Q: The target is a bacterial orotate phosphoribosyltransferase, with this sequence: METREKQLLDLLFERSYEERDVILTSGKRSKYYIDGKQTTLHPKGATLVGELFYERIRASGVRVDAVGGPTLGADPIVTAITIASYLRRDPIPGFIIRKEPKKHGTMQWIEGVKSLFPGASVVLVEDVMTTGGSLLKAVRVVRELGYRVSLAGVLVDRLEGGREALEAESVPFFSLFTIEDLKNRGMDA

The starting binder is a nanobody, numbered sequentially along its chain: QVQLQESGGGLVQAGGSLRLSCAASAALSSFDVVGWYRQAPGKERAAAAAADKSGEEFAADSVKGRFTISRDNAKNTVYLQMNSLKPEDTAVYYCAAVNRREFNDWYWGQGTQVTVSS

A model of the two together, with the target as the first chain:
Amino acid sequence: METREKQLLDLLFERSYEERDVILTSGKRSKYYIDGKQTTLHPKGATLVGELFYERIRASGVRVDAVGGPTLGADPIVTAITIASYLRRDPIPGFIIRKEPKKHGTMQWIEGVKSLFPGASVVLVEDVMTTGGSLLKAVRVVRELGYRVSLAGVLVDRLEGGREALEAESVPFFSLFTIEDLKNRGMDA
Amino acid sequence: QVQLQESGGGLVQAGGSLRLSCAASAALSSFDVVGWYRQAPGKERAAAAAADKSGEEFAADSVKGRFTISRDNAKNTVYLQMNSLKPEDTAVYYCAAVNRREFNDWYWGQGTQVTVSS
Repeated sequence: METREKQLLDLLFERSYEERDVILTSGKRSKYYIDGKQTTLHPKGATLVGELFYERIRASGVRVDAVGGPTLGADPIVTAITIASYLRRDPIPGFIIRKEPKKHGTMQWIEGVKSLFPGASVVLVEDVMTTGGSLLKAVRVVRELGYRVSLAGVLVDRLEGGREALEAESVPFFSLFTIEDLKNRGMDA
Repeated sequence: QVQLQESGGGLVQAGGSLRLSCAASAALSSFDVVGWYRQAPGKERAAAAAADKSGEEFAADSVKGRFTISRDNAKNTVYLQMNSLKPEDTAVYYCAAVNRREFNDWYWGQGTQVTVSS
């Protein structure tokens, strides 16, 4: 029987990962493309993501009052975690961070604000991380609104400096997979 | 059904003090967290200060050392003592209470205006 991690990696490879090859006489390679939503919006993918993120969050030992992340890539992940936590009788409510505040009237960054309270410790998640810019912006928004960030986690880390950037802001970090996991899976195919 | 009623807002000069009160219609011990949010003009409502059941206190970085939360359980009242007030503290201040079982059940006051003149 395959592990849940192996099943999720296979699904990511099949649905979310593309290599773009231009084969010249020199043998040059192309860029790698990852669209995490093809997996996080898949019924099996959503189930595995929710379970594995939940377990990694709890294994970290950090205080977790809510889970959220920057829209849109985080949205299905956040929901999957909330469902997994409820089924485990250990509920973690969710929220969403907008890319831009609502421009009409009061600027509003957060959807699901009822999941939060003054001093809440939150975990921030994202589907695919490059430099960490999107998550860093989310960290700053959340802190400015009076909440604490105890941990960040991503489905796929592209290893482009995001981990280091988050840790420099005193945010512990994990990823379920890296770009190298996907490249290696492709070599086994 | 649970009601929270704020009082004590008003106009104050920079450097001054105000004390806000929030009277709850239920025992304060029935809430996991009781605290204060504030909403400055044109900004999203942000957490200012809170206390949980164990007495652990939280204050946002912008008000740490200047704002103190306290409670009188006999009167079901939460207080926010605001010292060394700055014009940036100008906002509507909302009392809020939360039960954190399976869902955060929120209860909000109507808000009280604090205006800090320079």

A: All structures and effects on binding here come from computational prediction, not measurement.

Q: The binder's Phe58, in CDR2, lies against target Pro118, Gly119, Gly146 and Arg148. Would the F58I mutant outcompete the starting design?

A: No, it is predicted to lose, and it has no reliable modelled pose. Glycines leave their backbone exposed, and a flat ring may cover that surface better than branched isoleucine. The starting design remains the incumbent.

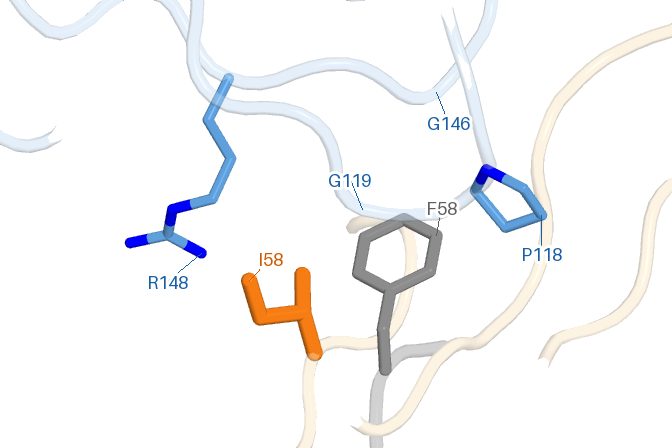
F58I beside target Pro118, Gly119, Gly146 and Arg148, with the old side chain gray, the new one orange and target residues blue. These views use one predicted model apiece and draw its polar contacts as dashes; the text counts only contacts that most of the models share.

Q: The binder's Arg101, in CDR3, makes no lasting contact with the target. Might R101Y be expected to bind more poorly?

A: Yes, poorer binding is expected, and the mutant cannot be placed with confidence. The contacts do not explain this, though arginine could matter through its charge or the loop's shape. It stays.

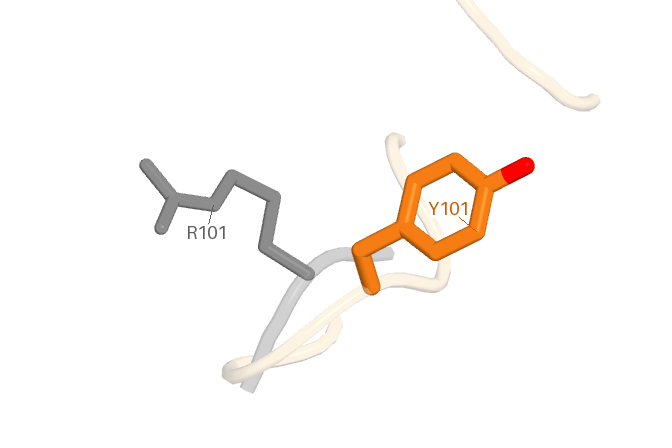
R101Y, with no target residue near enough to draw.

Q: In the binder's CDR2, Glu56 just grazes target Arg63. Is E56Y worse at binding than the incumbent?

A: Yes, it is predicted to be worse, with no dependable pose. Tyrosine removes a negative charge near target Arg63 and Arg148, so a lost attraction is a plausible cause. Glutamate is kept.

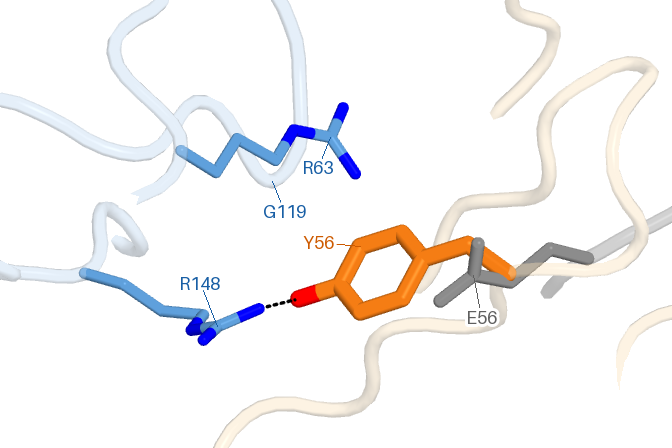
E56Y with target Arg63, Gly119 and Arg148.

Q: F58T puts a small polar residue where the binder's ring meets target Pro118, Gly119, Gly146 and Arg148. Does this mutant hold on more tightly?

A: Seemingly not; its predicted grip stays similar, and the incumbent stands. Threonine touches only Gly119 and Arg148. Meanwhile, the binder's framework Tyr37 gains packing on target Phe117 and Tyr147 and a hydrogen bond to the Phe117 backbone, while binder Asn104 loses its bond to the target's Lys114 backbone. The ring is evidently replaceable, perhaps because a small residue lets the interface settle differently.

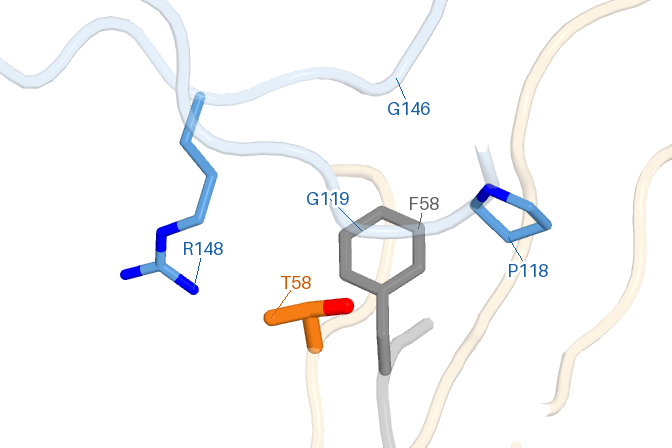
F58T with target Pro118, Gly119, Gly146 and Arg148.

Q: F58W puts a larger ring on that same target patch. Judge this mutant: does binding drop?

A: Yes, predicted binding drops, and no convincing pose emerges. Since phenylalanine and threonine both work, while isoleucine and tryptophan fare worse, fit probably counts for more here than hydrophobicity. Tryptophan may simply be too big. The binder keeps Phe58.

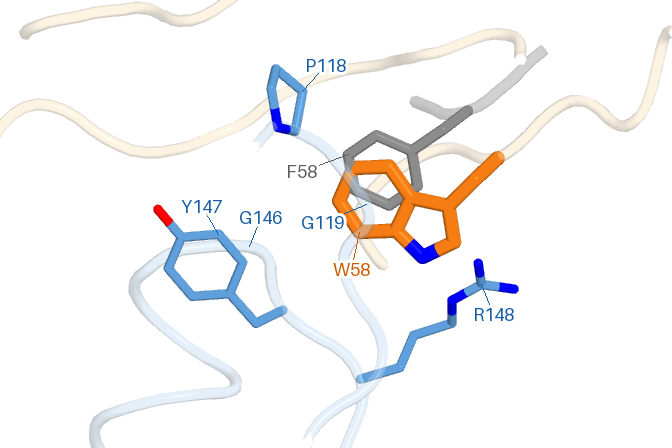
F58W with target Pro118, Gly119, Gly146, Tyr147 and Arg148.

Q: The binder's Glu102, in CDR3, only brushes target Tyr86 and Pro91. Does E102V make this a better binder?

A: No, a worse one by prediction, and its placement is uncertain. Such faint contacts say little about why. Valine, which branches close to the backbone, may disfavor the loop's conformation. The substitution is dropped.

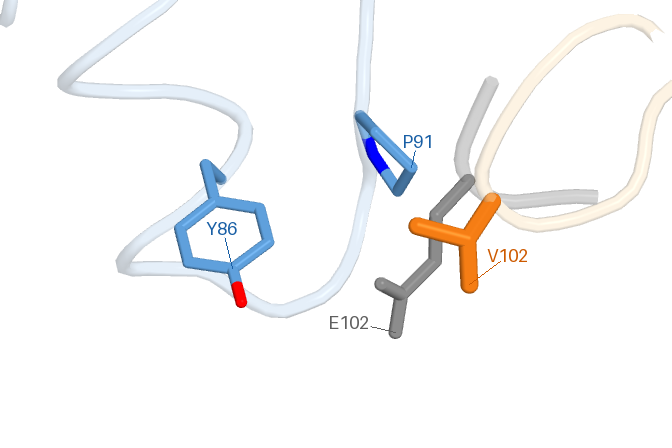
E102V with target Tyr86 and Pro91.

Q: The binder's Trp106, at the end of CDR3, packs against target Leu116, Phe117 and Pro118 and hydrogen-bonds to the backbone of Lys114 and Leu116. Would W106Q outcompete the incumbent?

A: Yes, the prediction is that it would, and it becomes the incumbent. Gln106 hydrogen-bonds to the backbone of target Val113 and Leu116, makes a main-chain bond with Lys114, and still rests against Leu116 and Phe117. It leaves target Pro118, which binder Ala96 now touches. Binder Tyr37 gains packing on target Phe117, although binder Asn104 loses its bond to target Lys114.

A slim amide probably suits the backbone exposed where this target helix ends, and removing the bulky ring may let neighboring binder residues close in.

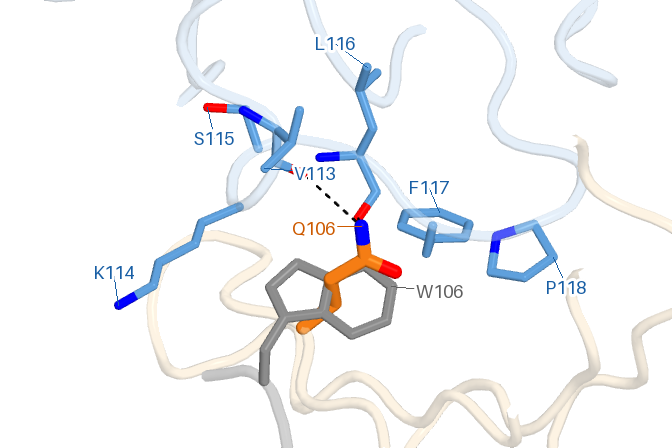
W106Q with the target stretch from Val113 to Pro118.

Q: The binder's Glu57, in CDR2, has only a glancing contact with target Arg148. Might E57I be expected to bind more poorly?

A: No; binding should be similar. Isoleucine finds no stable partner on the target, suggesting that this side chain contributes little. The incumbent is unchanged.

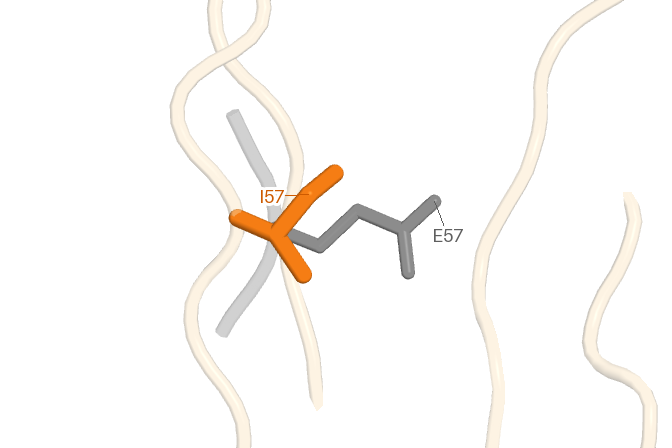
E57I, with no target residue within drawing range.

Q: Binder Phe58 now covers target Gly119, Gly146 and Arg148, and binder Val98, in CDR3, sits against target Phe117. Is F58L/V98A worse at binding than the incumbent?

A: Yes, it is predicted to be far worse, with no trustworthy pose. Leucine may fit the glycine-rich surface badly, and alanine may leave a gap beside target Phe117. Their effects cannot be separated, and neither is kept.

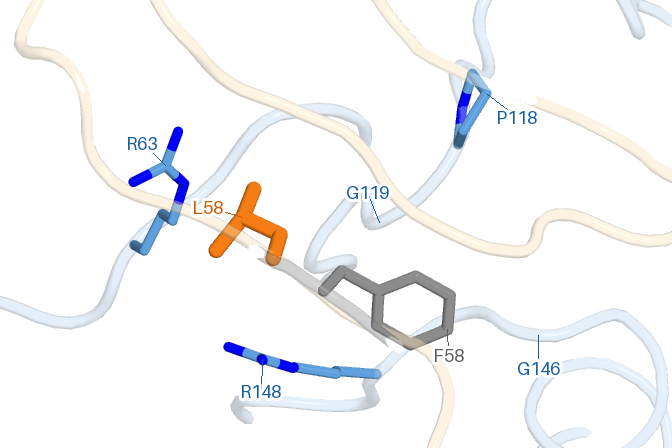
F58L, from the F58L/V98A mutant, with target Arg63, Pro118, Gly119, Gly146 and Arg148.

Q: In the binder's CDR3, Phe103 has no consistent target contact, while Gln106 bonds to the backbone of target Val113, Lys114 and Leu116. Does F103I/Q106W hold on more tightly?

A: Seemingly not; its predicted grip loosens, so the incumbent stays. Ile103 also makes no lasting contact. Trp106 packs against target Leu116, Phe117 and Pro118 without glutamine's hydrogen bonds. Binder Asn104 regains its bond to target Lys114, but binder Tyr37 and Ala96 lose their packing on target Phe117 and Pro118, respectively. This largely reverses what W106Q did alone, which points to tryptophan, although isoleucine may contribute.

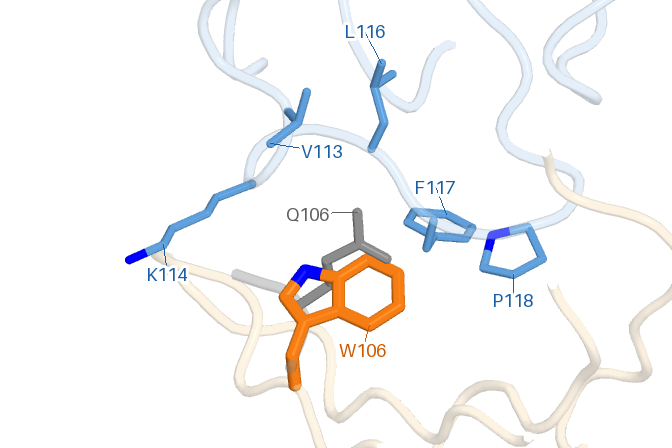
Q106W, from the F103I/Q106W mutant, with target Val113, Lys114, Leu116, Phe117 and Pro118.

Q: V98I slightly enlarges the binder's valine that rests on target Phe117. Judge this mutant: does binding drop?

A: Yes, it drops in the prediction. Isoleucine still touches Phe117 but gains no new partner. Valine may already fill the space, leaving an extra carbon to crowd it. Val98 stays.

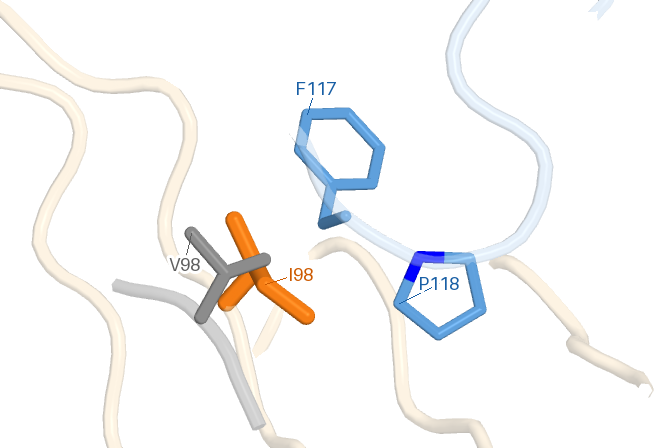
V98I with target Phe117 and Pro118.

Q: The binder's Gly35, in CDR1, is marginally in contact with target Pro118, and binder Val98 meets target Phe117. Does G35I/V98I make this a better binder?

A: No, it is predicted to be a far worse one, with no credible pose. V98I alone cost less, so Ile35 probably adds to the damage, at least in this pairing. It may occupy room that glycine leaves for target Pro118. Both are discarded.

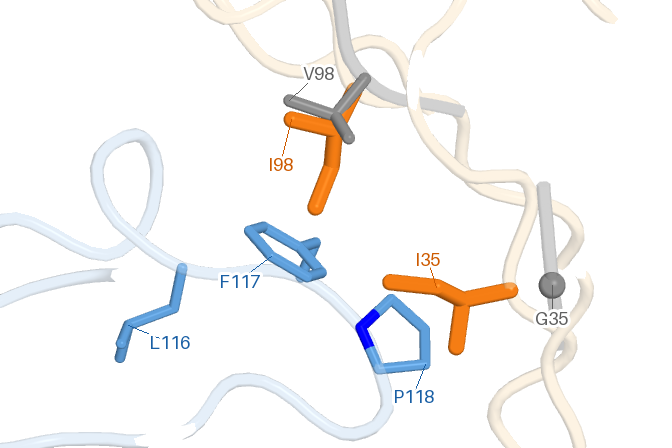
G35I/V98I laid onto the incumbent's pose, with target Leu116, Phe117 and Pro118.

Q: The binder's Asp105, in CDR3, lightly touches target Lys114. Would D105K outcompete the incumbent?

A: Yes, it is predicted to win, and it takes over as incumbent. Lys105 itself has no persistent target contact. Elsewhere, binder Glu44 and Asn104 gain hydrogen bonds to the backbone of target Ile110 and Ser115, respectively. Binder Ala47 gains packing on target Tyr147, while binder Tyr37 loses its hydrogen bond to that tyrosine. Simple charge pairing would favor aspartate near a lysine, so the benefit seems indirect, perhaps from a shift in how CDR3 sits.

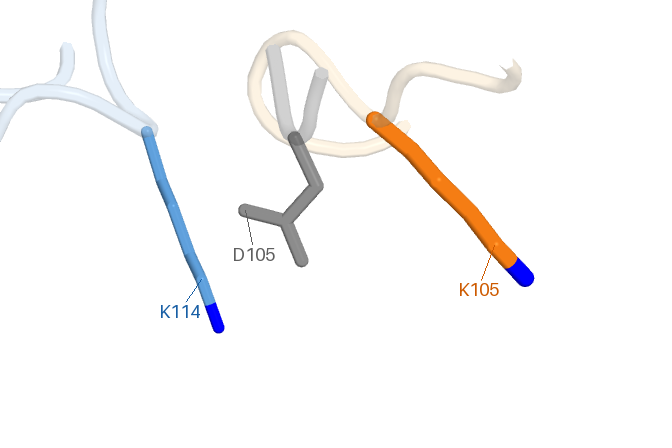
D105K with target Lys114.

Q: In the binder's CDR3, Asn99 has no regular target contact, and Phe103 now lies against target Tyr86 and Pro91. Might N99L/F103Y be expected to bind more poorly?

A: No; it should bind better, and both substitutions join the incumbent. Leu99 makes no firm contact, Tyr103 keeps the same partners, and binder Arg100 stops packing against target Phe117. The contacts do not explain the gain. Leucine might steady the loop, or tyrosine's hydroxyl might suit a partly exposed edge, but neither can be credited alone.

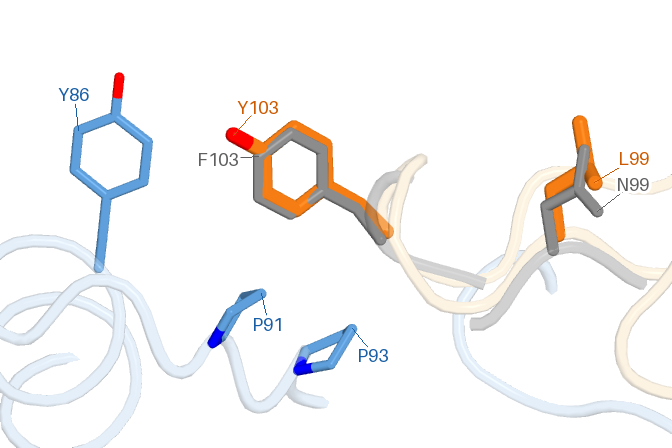
N99L/F103Y with target Tyr86, Pro91 and Pro93.

Q: Y103W enlarges the binder's ring that meets target Tyr86 and Pro91. Is this mutant worse at binding than the incumbent?

A: Yes, it is predicted to be worse, so tyrosine stays. Tryptophan touches the same residues, and binder Arg100 returns to target Phe117. The larger ring finds no additional partner and may fit this edge less comfortably.

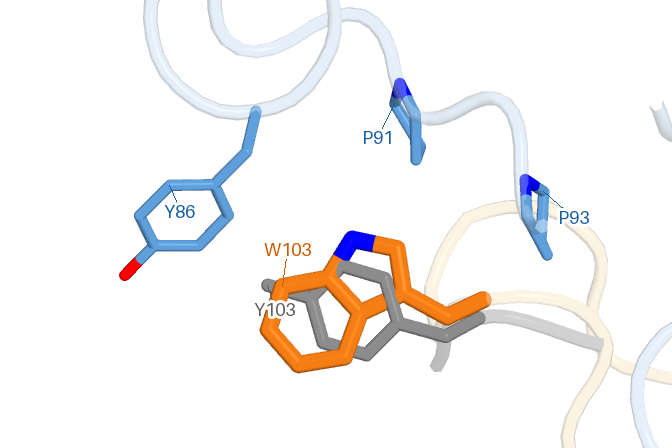
Y103W with target Tyr86, Pro91 and Pro93.

Q: Which design comes out best overall?

A: The one carrying N99L/F103Y/D105K/W106Q, all in CDR3. It is predicted to bind far better than the start, and its interface is modelled with confidence.

Its sequence is: QVQLQESGGGLVQAGGSLRLSCAASAALSSFDVVGWYRQAPGKERAAAAAADKSGEEFAADSVKGRFTISRDNAKNTVYLQMNSLKPEDTAVYYCAAVLRREYNKQYWGQGTQVTVSS

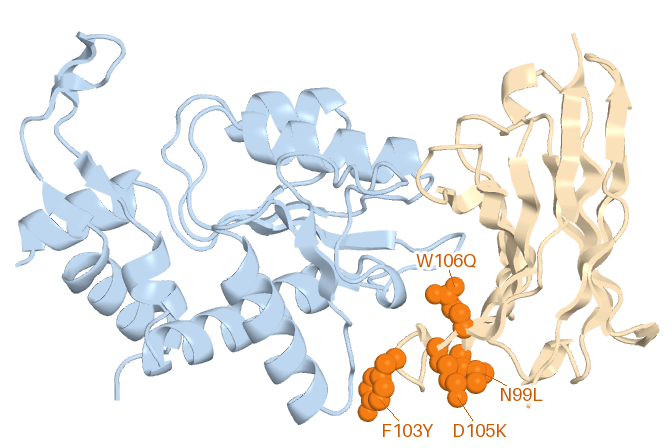
The final complex, with the target pale blue, the binder pale orange and side chains that differ from the start as orange spheres.

Q: What does this target want from a binder?

A: The predictions favor a close fit around the target's Phe117 and Pro118, supplied by binder Val33, Tyr37, Ala47, Ala50, Ala96 and Val98. Most of these are small, and keeping valine at 98 and glycine at 35 is favored. The binder's framework also contributes, with Glu44, Ala46 and Ala47 meeting target Leu145.

Exposed target backbone appears to want polar partners. Binder Gln106 bonds to it at Leu116, Asn104 at Asp65 and Ser115, and Glu44 at Trp109 and Ile110. At binder position 106, glutamine is preferred to tryptophan. Charges pair up nearby, with binder Asp52, Glu56 and Arg100 meeting target Arg63, Arg148 and Asp65, respectively, although Arg100 also lies near the like-charged Arg63.

Binder position 58, over the target's glycines, takes phenylalanine or threonine. Lysine is favored at binder position 105, and tyrosine at 103 together with leucine at 99. The predictions argue against tryptophan at binder positions 58, 103 and 106, isoleucine at 58, and extra bulk around the target's Phe117 and Pro118. They also discourage trading the binder's Glu56, Arg101 or Glu102 for more hydrophobic residues, even where direct contact looks slight or absent.